# Mutating a minibinder against a phage tail assembly protein

The starting design is an 89-residue minibinder that lays two helices against a mostly helical surface of its target, a phage tail assembly protein from Aquibium sp. ELW1220.

Target sequence: MARTVTINLREPIEHDGMVIAEVTVRSPKVRDLRAIDVEAGKDATEFDKGIVMASLLTGIPVEAVEEMGASDFAAVSEAVAGFMQAGAAPSSGAA

Starting design: DEFVRFVKRVYRAAQNLLENFSDDVDDEELRLIIKLLGYLYGIIKELAKRIKVSRRIQRRIRRIKKLIKRLWRRYQRRRRRRRRRRRRR

Backbone model:
């Protein structure tokens, strides 16, 4: 089952003539980290990789993610942190 | 409010991972989780330049950095121990 969180943007963004008023953040997977490295490149800062991460996990292009207000970007990032908190304790093990 | 929640969530995630540092988790998966915490910390650093936060939150941000450093140190020590065990076989 894919875990997701939907976030309503306080400051809707425009991309390619369309208005984006909400985004859905999915739980990160191992393959996402590989994709971040490829997309961002080896010279990218940790912040740059964070932008690529947000792009991959929302399905929104990097250019559009860069147009988000700071509060909205923090909310997206909080959702990612929430997934990591829930999934960081594999000691429960089963299922 | 969102930024403060973000900081608190990253702090909790790092702390929980350190407290539940299990040998059962695959080395590559563990490495990737710690890298993700690093990316989130990078975002916190950049947002903290623009968003005014209390001394309490600034202190928590510094603690996240320390927690991530401790996670990397424990990961590297575990990897070295496993390589030494394999050489003995």
């Amino acid at each position: 089952m894919a875990r997701t969180v939907t976030i309503n943007l306080r400051e809707p963004i425009e991309h390619d003539g369309m208005v984006i008023a909400e985004v859905t953040v999915r739980s990160p997977k191992v393959r996402d980290l590989r994709a971040i490295d490829v997309e961002a490149g080896k010279d990218a800062t940790e912040f740059d990789k964070g932008i690529v991460m947000a792009s991959l996990l929302t399905g929104i292009p990097v250019e559009a993610v860069e147009e988000m207000g700071a509060s909205d970007f923090a909310a997206v990032s909080e959702a990612v942190a929430g997934f990591m908190q829930a999934g960081a304790a594999p000691s429960s093990g089963a299922a | 409010d969102e930024f403060v929640r973000f900081v608190k969530r990253v702090y909790r995630a790092a702390q929980n991972l350190l407290e539940n540092f299990s040998d059962d988790v695959d080395d590559e998966e563990l490495r990737l989780i710690i890298k993700l915490l690093g990316y989130l910390y990078g975002i916190i650093k950049e947002l903290a330049k623009r968003i005014k936060v209390s001394r309490r939150i600034q202190r928590r941000i510094r603690r996240i950095k320390k927690l991530i450093k401790r996670l990397w140190r424990r990961y590297q020590r575990r990897r070295r121990r496993r390589r030494r065990r394999r050489r003995r076989r």

On binder helix 1, R5, F6 and R9 gather around target E78. On helix 2, L36, L37, L40, I43 and L47 cover a largely nonpolar patch that includes target M53, F73, V80 and M84, while binder K35 and Y39 reach target D37.

All structures and binding effects here are model predictions, not experimental findings. Each mutant is made from, and compared with, the best design so far, called the template.

## V25→I

Q: Could V25→I strengthen binding to the target?

A: No, predicted binding stays about level, and the template is unchanged. Neither side chain makes lasting target contact from this binder loop, so the extra carbon probably has little to act on.

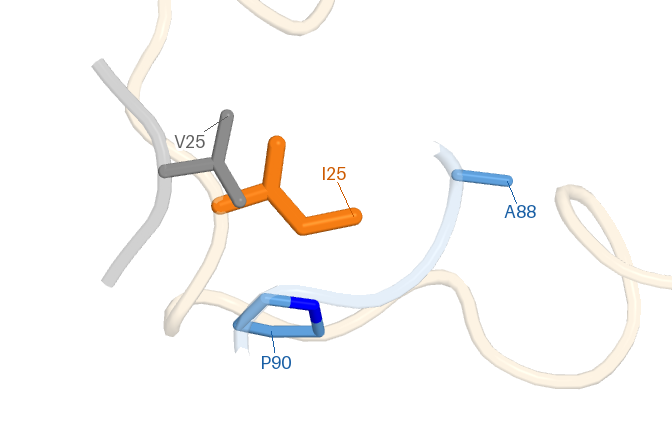
Binder V25→I with target A88 and P90, showing the old side chain in gray, the new one in orange and target residues in blue. In every panel, a dashed line is a polar contact in that particular model; a bond that most other predictions lack is treated as absent in the text.

## A13→R

Q: Is the A13→R mutant going to bind worse?

A: Yes, it is predicted to, so alanine stays. A13 on helix 1 rests against target Q85. Arginine adds hydrogen bonds to Q85 and the backbone of target A81, but binder R12 loses Q85 and binder L40 loses target M53. The bulkier residue may disturb more packing than its bonds repay.

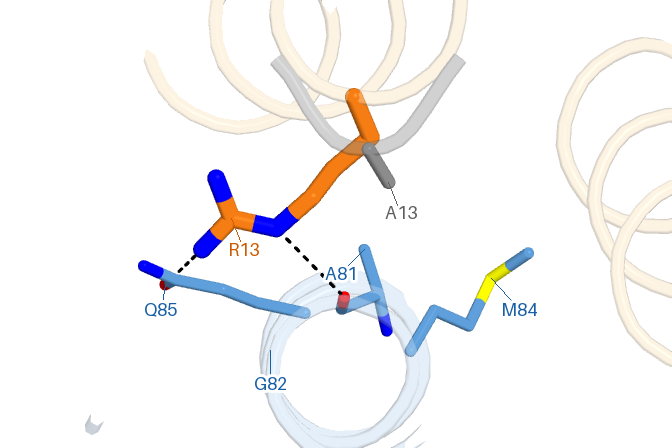
Binder A13→R with target A81, G82, M84 and Q85.

## R9→I

Q: Would the R9→I mutant outcompete the template?

A: No, it is expected to lose, and is set aside. Binder R9 lies along target E78, A81 and G82 and forms a salt bridge with E78. Isoleucine still touches E78 and A81, but gives up G82 and the charge pairing, which probably explains the decline. Binder L47 also leaves target A70.

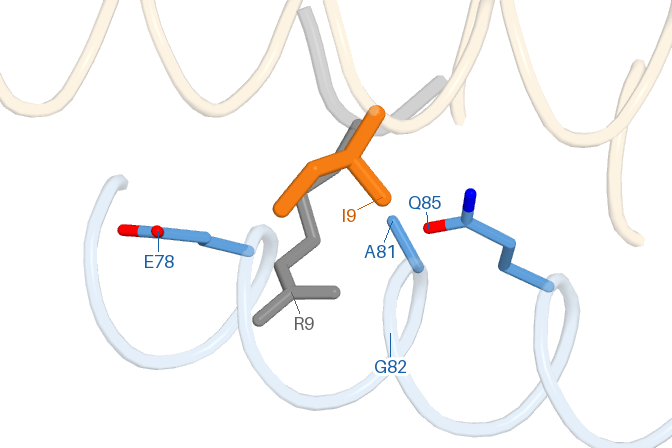
Binder R9→I with target E78, A81, G82 and Q85.

## R9→Y

Q: How does R9→Y change affinity?

A: It lowers predicted affinity sharply, so arginine stays. Tyrosine touches only target E78, with no salt bridge and no contact with A81 or G82. Together, the two replacements suggest that both arginine's charge and its flexible reach matter.

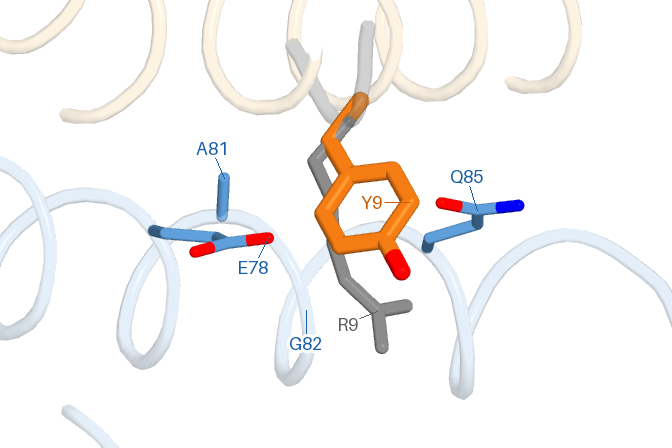
Binder R9→Y with target E78, A81, G82 and Q85.

## F6→V

Q: How should the F6→V mutant rank against the template?

A: About level in predicted binding, so F6 remains. The helix 1 ring covers target A74, S77 and E78, and valine keeps the latter two. Some helix 2 contacts also lapse, including binder K35's salt bridge to target D37. A smaller nonpolar side chain appears sufficient here.

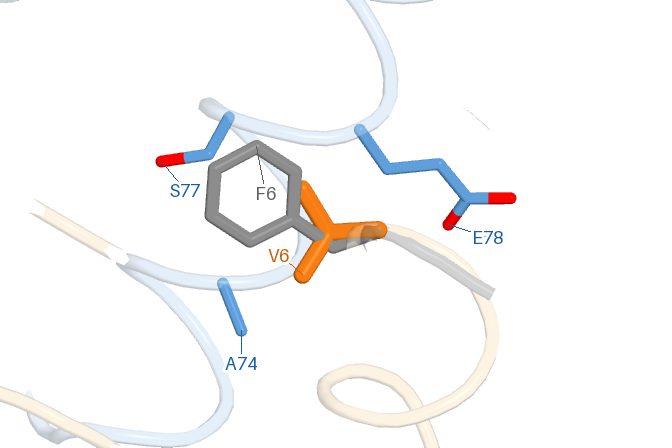
Binder F6→V with target A74, S77 and E78.

## G38→Q

Q: Could G38→Q boost binding?

A: Yes, predicted binding improves, and this mutant becomes the template. Glycine on helix 2 only grazes target E46, whereas glutamine is long enough to hydrogen-bond to it. That bond may help, as may glutamine's greater tendency to form a helix. Binder E29 also replaces L32 against target V30.

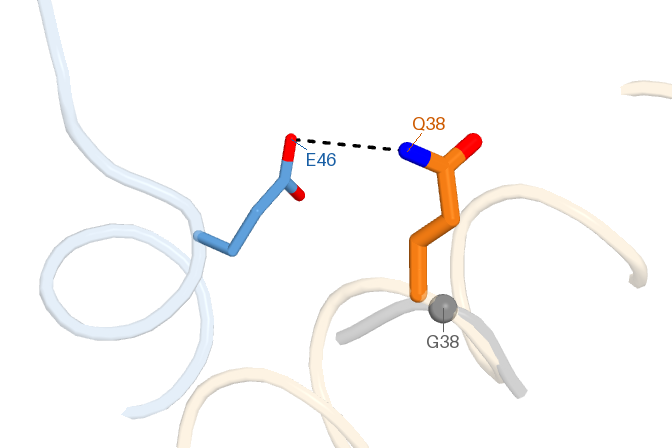
Binder G38→Q with target E46.

## S22→D

Q: Will the S22→D mutant bind worse?

A: No, about equally in the model, and the template stands. Neither serine nor aspartate holds on to the target from this loop. Binder L36 picks up target V80, without evident benefit.

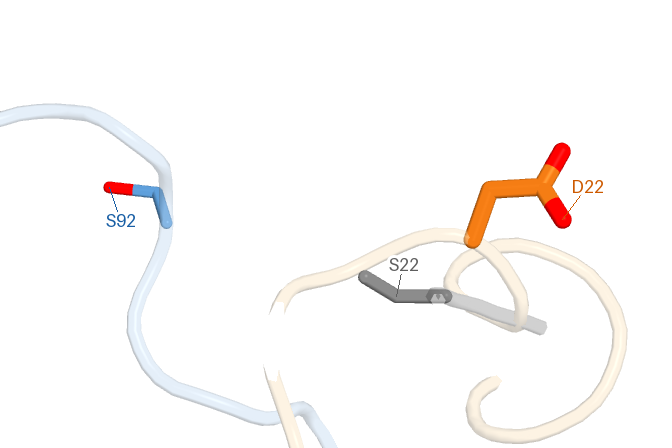
Binder S22→D with target S92.

## Y39→Q

Q: Would the Y39→Q mutant beat the template to the target?

A: Plausibly not; they are predicted to be evenly matched, and tyrosine is kept. Glutamine preserves this helix 2 position's packing against target I36 and K49. The hydrogen bond to target D37 disappears, as does the one from binder Q38 to target E46, suggesting that neither is essential.

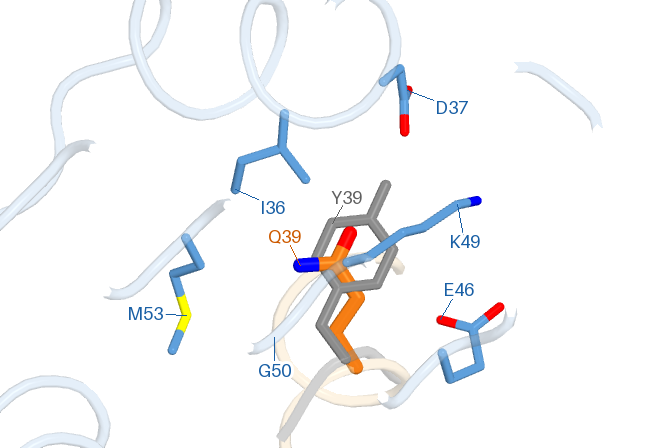
Binder Y39→Q with target I36, D37, E46 and K49.

## I43→M

Q: What does I43→M do to affinity?

A: Computed affinity falls steeply, so isoleucine stays. I43 on helix 2 nestles against target G50, F73 and S77. Methionine keeps these and adds target M53, but binder A13, E29 and Q38 lose their contacts with target Q85, V30 and E46, respectively. The longer chain may shift how the whole binder sits.

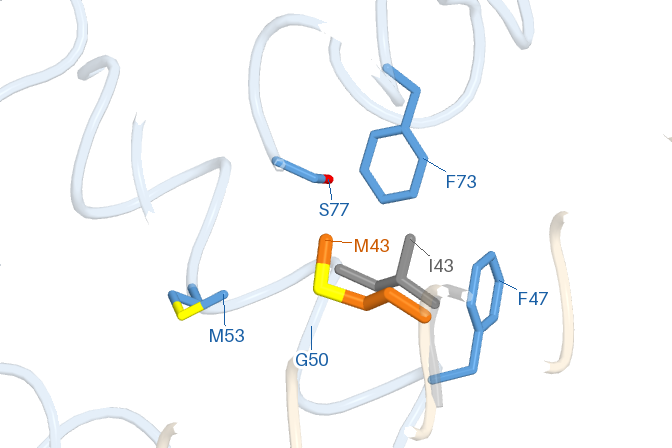
Binder I43→M with target F47, G50, M53, F73 and S77.

## F6→H

Q: Where does the F6→H mutant rank beside the template?

A: Far below it in predicted binding, and it is dropped. Like phenylalanine in this template, histidine touches target S77 and E78, and it adds a hydrogen bond to the E78 backbone. Helix 2 contacts rearrange, and binder Q38 loses its bond to target E46. Since valine is tolerated, the likely problem is partly burying a polar ring.

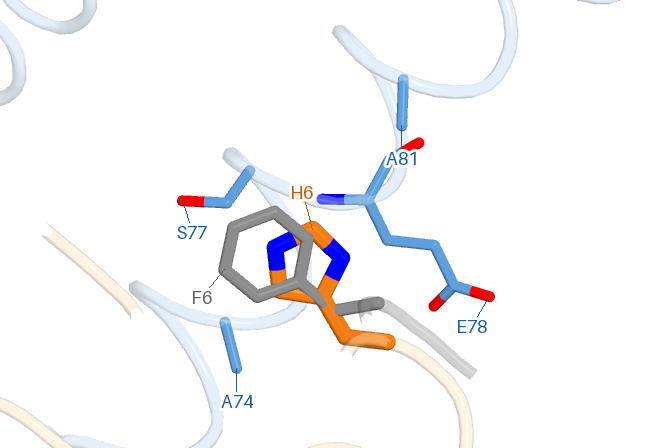
Binder F6→H with target A74, S77, E78 and A81.

## R5→E

Q: Could R5→E tighten the binder's hold?

A: No, it reduces predicted binding, so R5 is retained. This helix 1 arginine forms a salt bridge with target E78 in the template. Glutamate still lies against E78, probably turning attraction into repulsion.

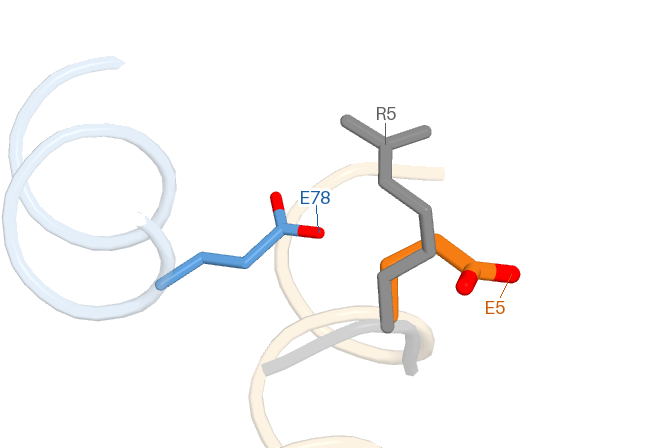
Binder R5→E with target E78.

## K35→L

Q: Is the K35→L mutant going to bind less well?

A: Yes, modelled binding is weaker, and lysine stays. K35 on helix 2 pairs with target D37, although it also lies near the positive target K49. Leucine removes both charge interactions and leans on target L33, apparently a poor trade.

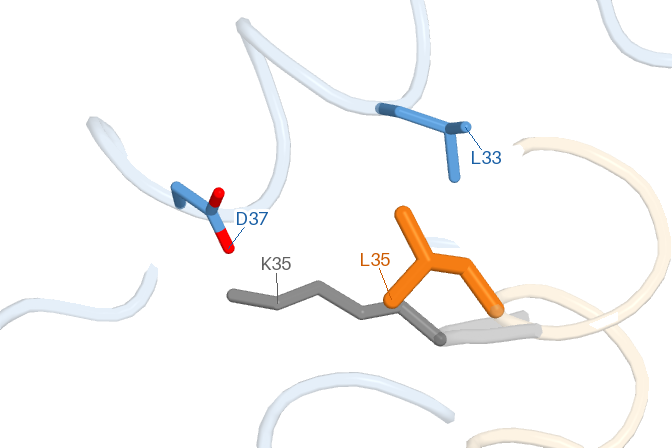
Binder K35→L with target L33 and D37.

## L32→I

Q: Would the L32→I mutant outcompete the template?

A: No, it is predicted to lose, so leucine remains. L32 on helix 2 meets target L33 and R34, while isoleucine meets target V30 and L33. Binder Y39 gains target L33, but binder A13, E29 and L36 lose target Q85, V30 and M53, respectively. Branching closer to the backbone may fit this helix less well.

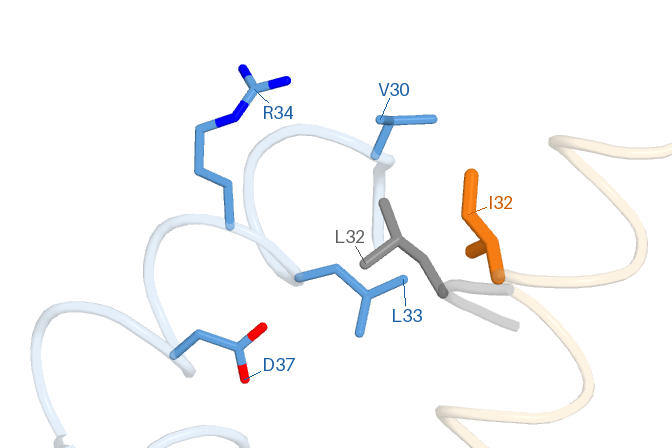
Binder L32→I with target V30, L33, R34 and D37.

## Y39→R

Q: How does Y39→R affect affinity?

A: It lowers predicted affinity and is not carried forward. Arginine keeps the packing against target I36 and K49 and turns the hydrogen bond with target D37 into a salt bridge. However, it brings positive charge close to K49, and binder A13, L36 and Q38 lose contacts. Because neutral glutamine is tolerated, repulsion is a plausible cause.

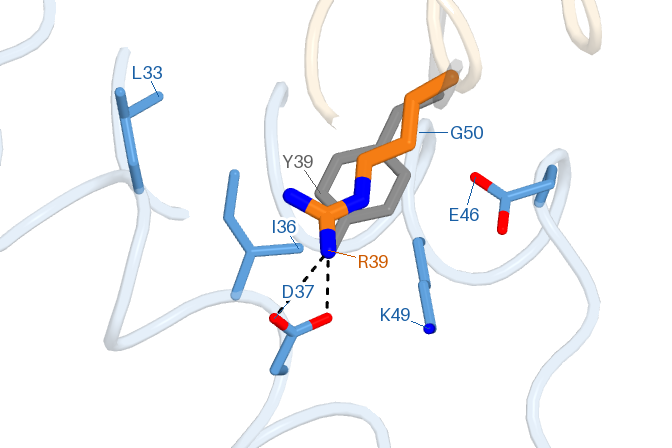
Binder Y39→R with target I36, D37, E46 and K49.

## I33→R

Q: How should the I33→R mutant rank against the template?

A: Above it in predicted binding, making it the new template. Isoleucine on helix 2 only brushes target L33 and M84, and arginine is similarly loose against target M84 and G87. Nearby, binder E28 replaces E29 against target V30, and binder L32 gains target K29 and V30. Binder L36 loses target L33, and Q38 its bond to target E46. These mixed changes do not clearly explain the gain.

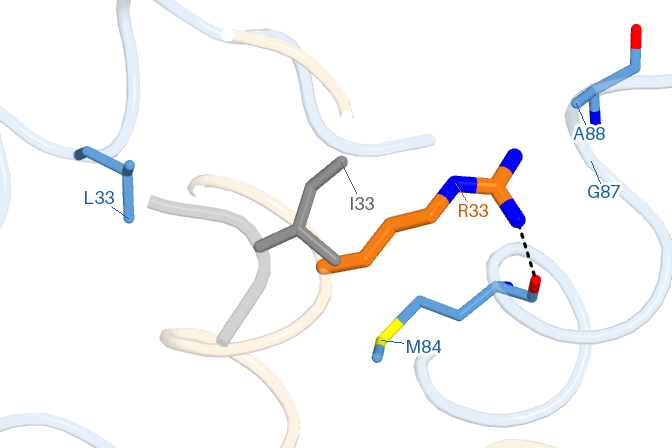
Binder I33→R with target L33, M84, G87 and A88.

## R87→G

Q: Could R87→G improve binding?

A: No, binding is expected to stay about level, and the template stands. Position 87 lies in the binder's arginine-rich tail, where neither residue has a stable contact with the target.

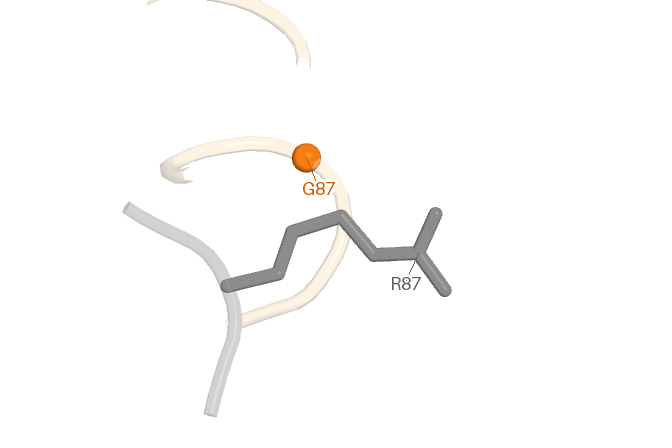
Binder R87→G, with the old binder laid onto the new pose and no target residue close enough to draw.

## The final design

The best design carries G38→Q/I33→R. It is predicted to bind far better than the starting design, and its interface is modelled with confidence.

Final sequence: DEFVRFVKRVYRAAQNLLENFSDDVDDEELRLRIKLLQYLYGIIKELAKRIKVSRRIQRRIRRIKKLIKRLWRRYQRRRRRRRRRRRRR

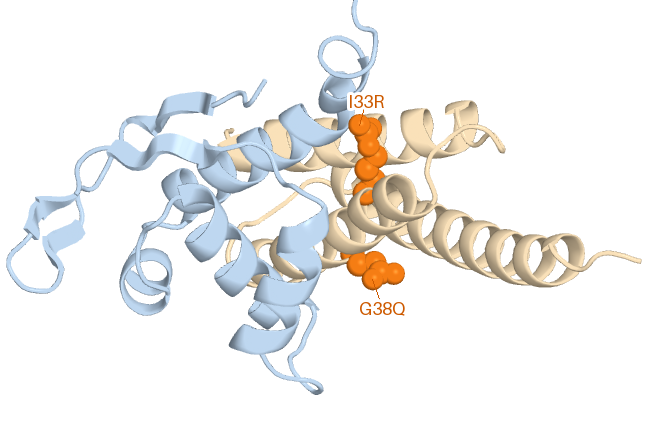
The final complex, with the target in pale blue, the binder in pale orange and the G38→Q/I33→R side chains as orange spheres.

## What this target wants from a binder

The predictions favor a nonpolar face on binder helix 2, with L36, L37, L40, I43 and L47 covering the patch around target M53, F73, V80 and M84. Shape seems to matter: isoleucine is strongly preferred to methionine at binder position 43, and leucine is preferred to isoleucine at 32.

On helix 1, they favor arginines at 5 and 9 beside target E78, a nonpolar residue such as phenylalanine or valine at 6, and small alanine over arginine at 13. Near target D37 and K49, they favor lysine at binder position 35 but neutral tyrosine or glutamine at 39. Glutamine at 38 and arginine at 33 each improve predicted binding, though neither holds a firm target contact in the final model.

The predictions argue against negative charge at binder position 5, histidine at 6 and arginine at 39. An added hydrogen bond or salt bridge is not enough to recommend a mutation, especially when contacts are lost elsewhere.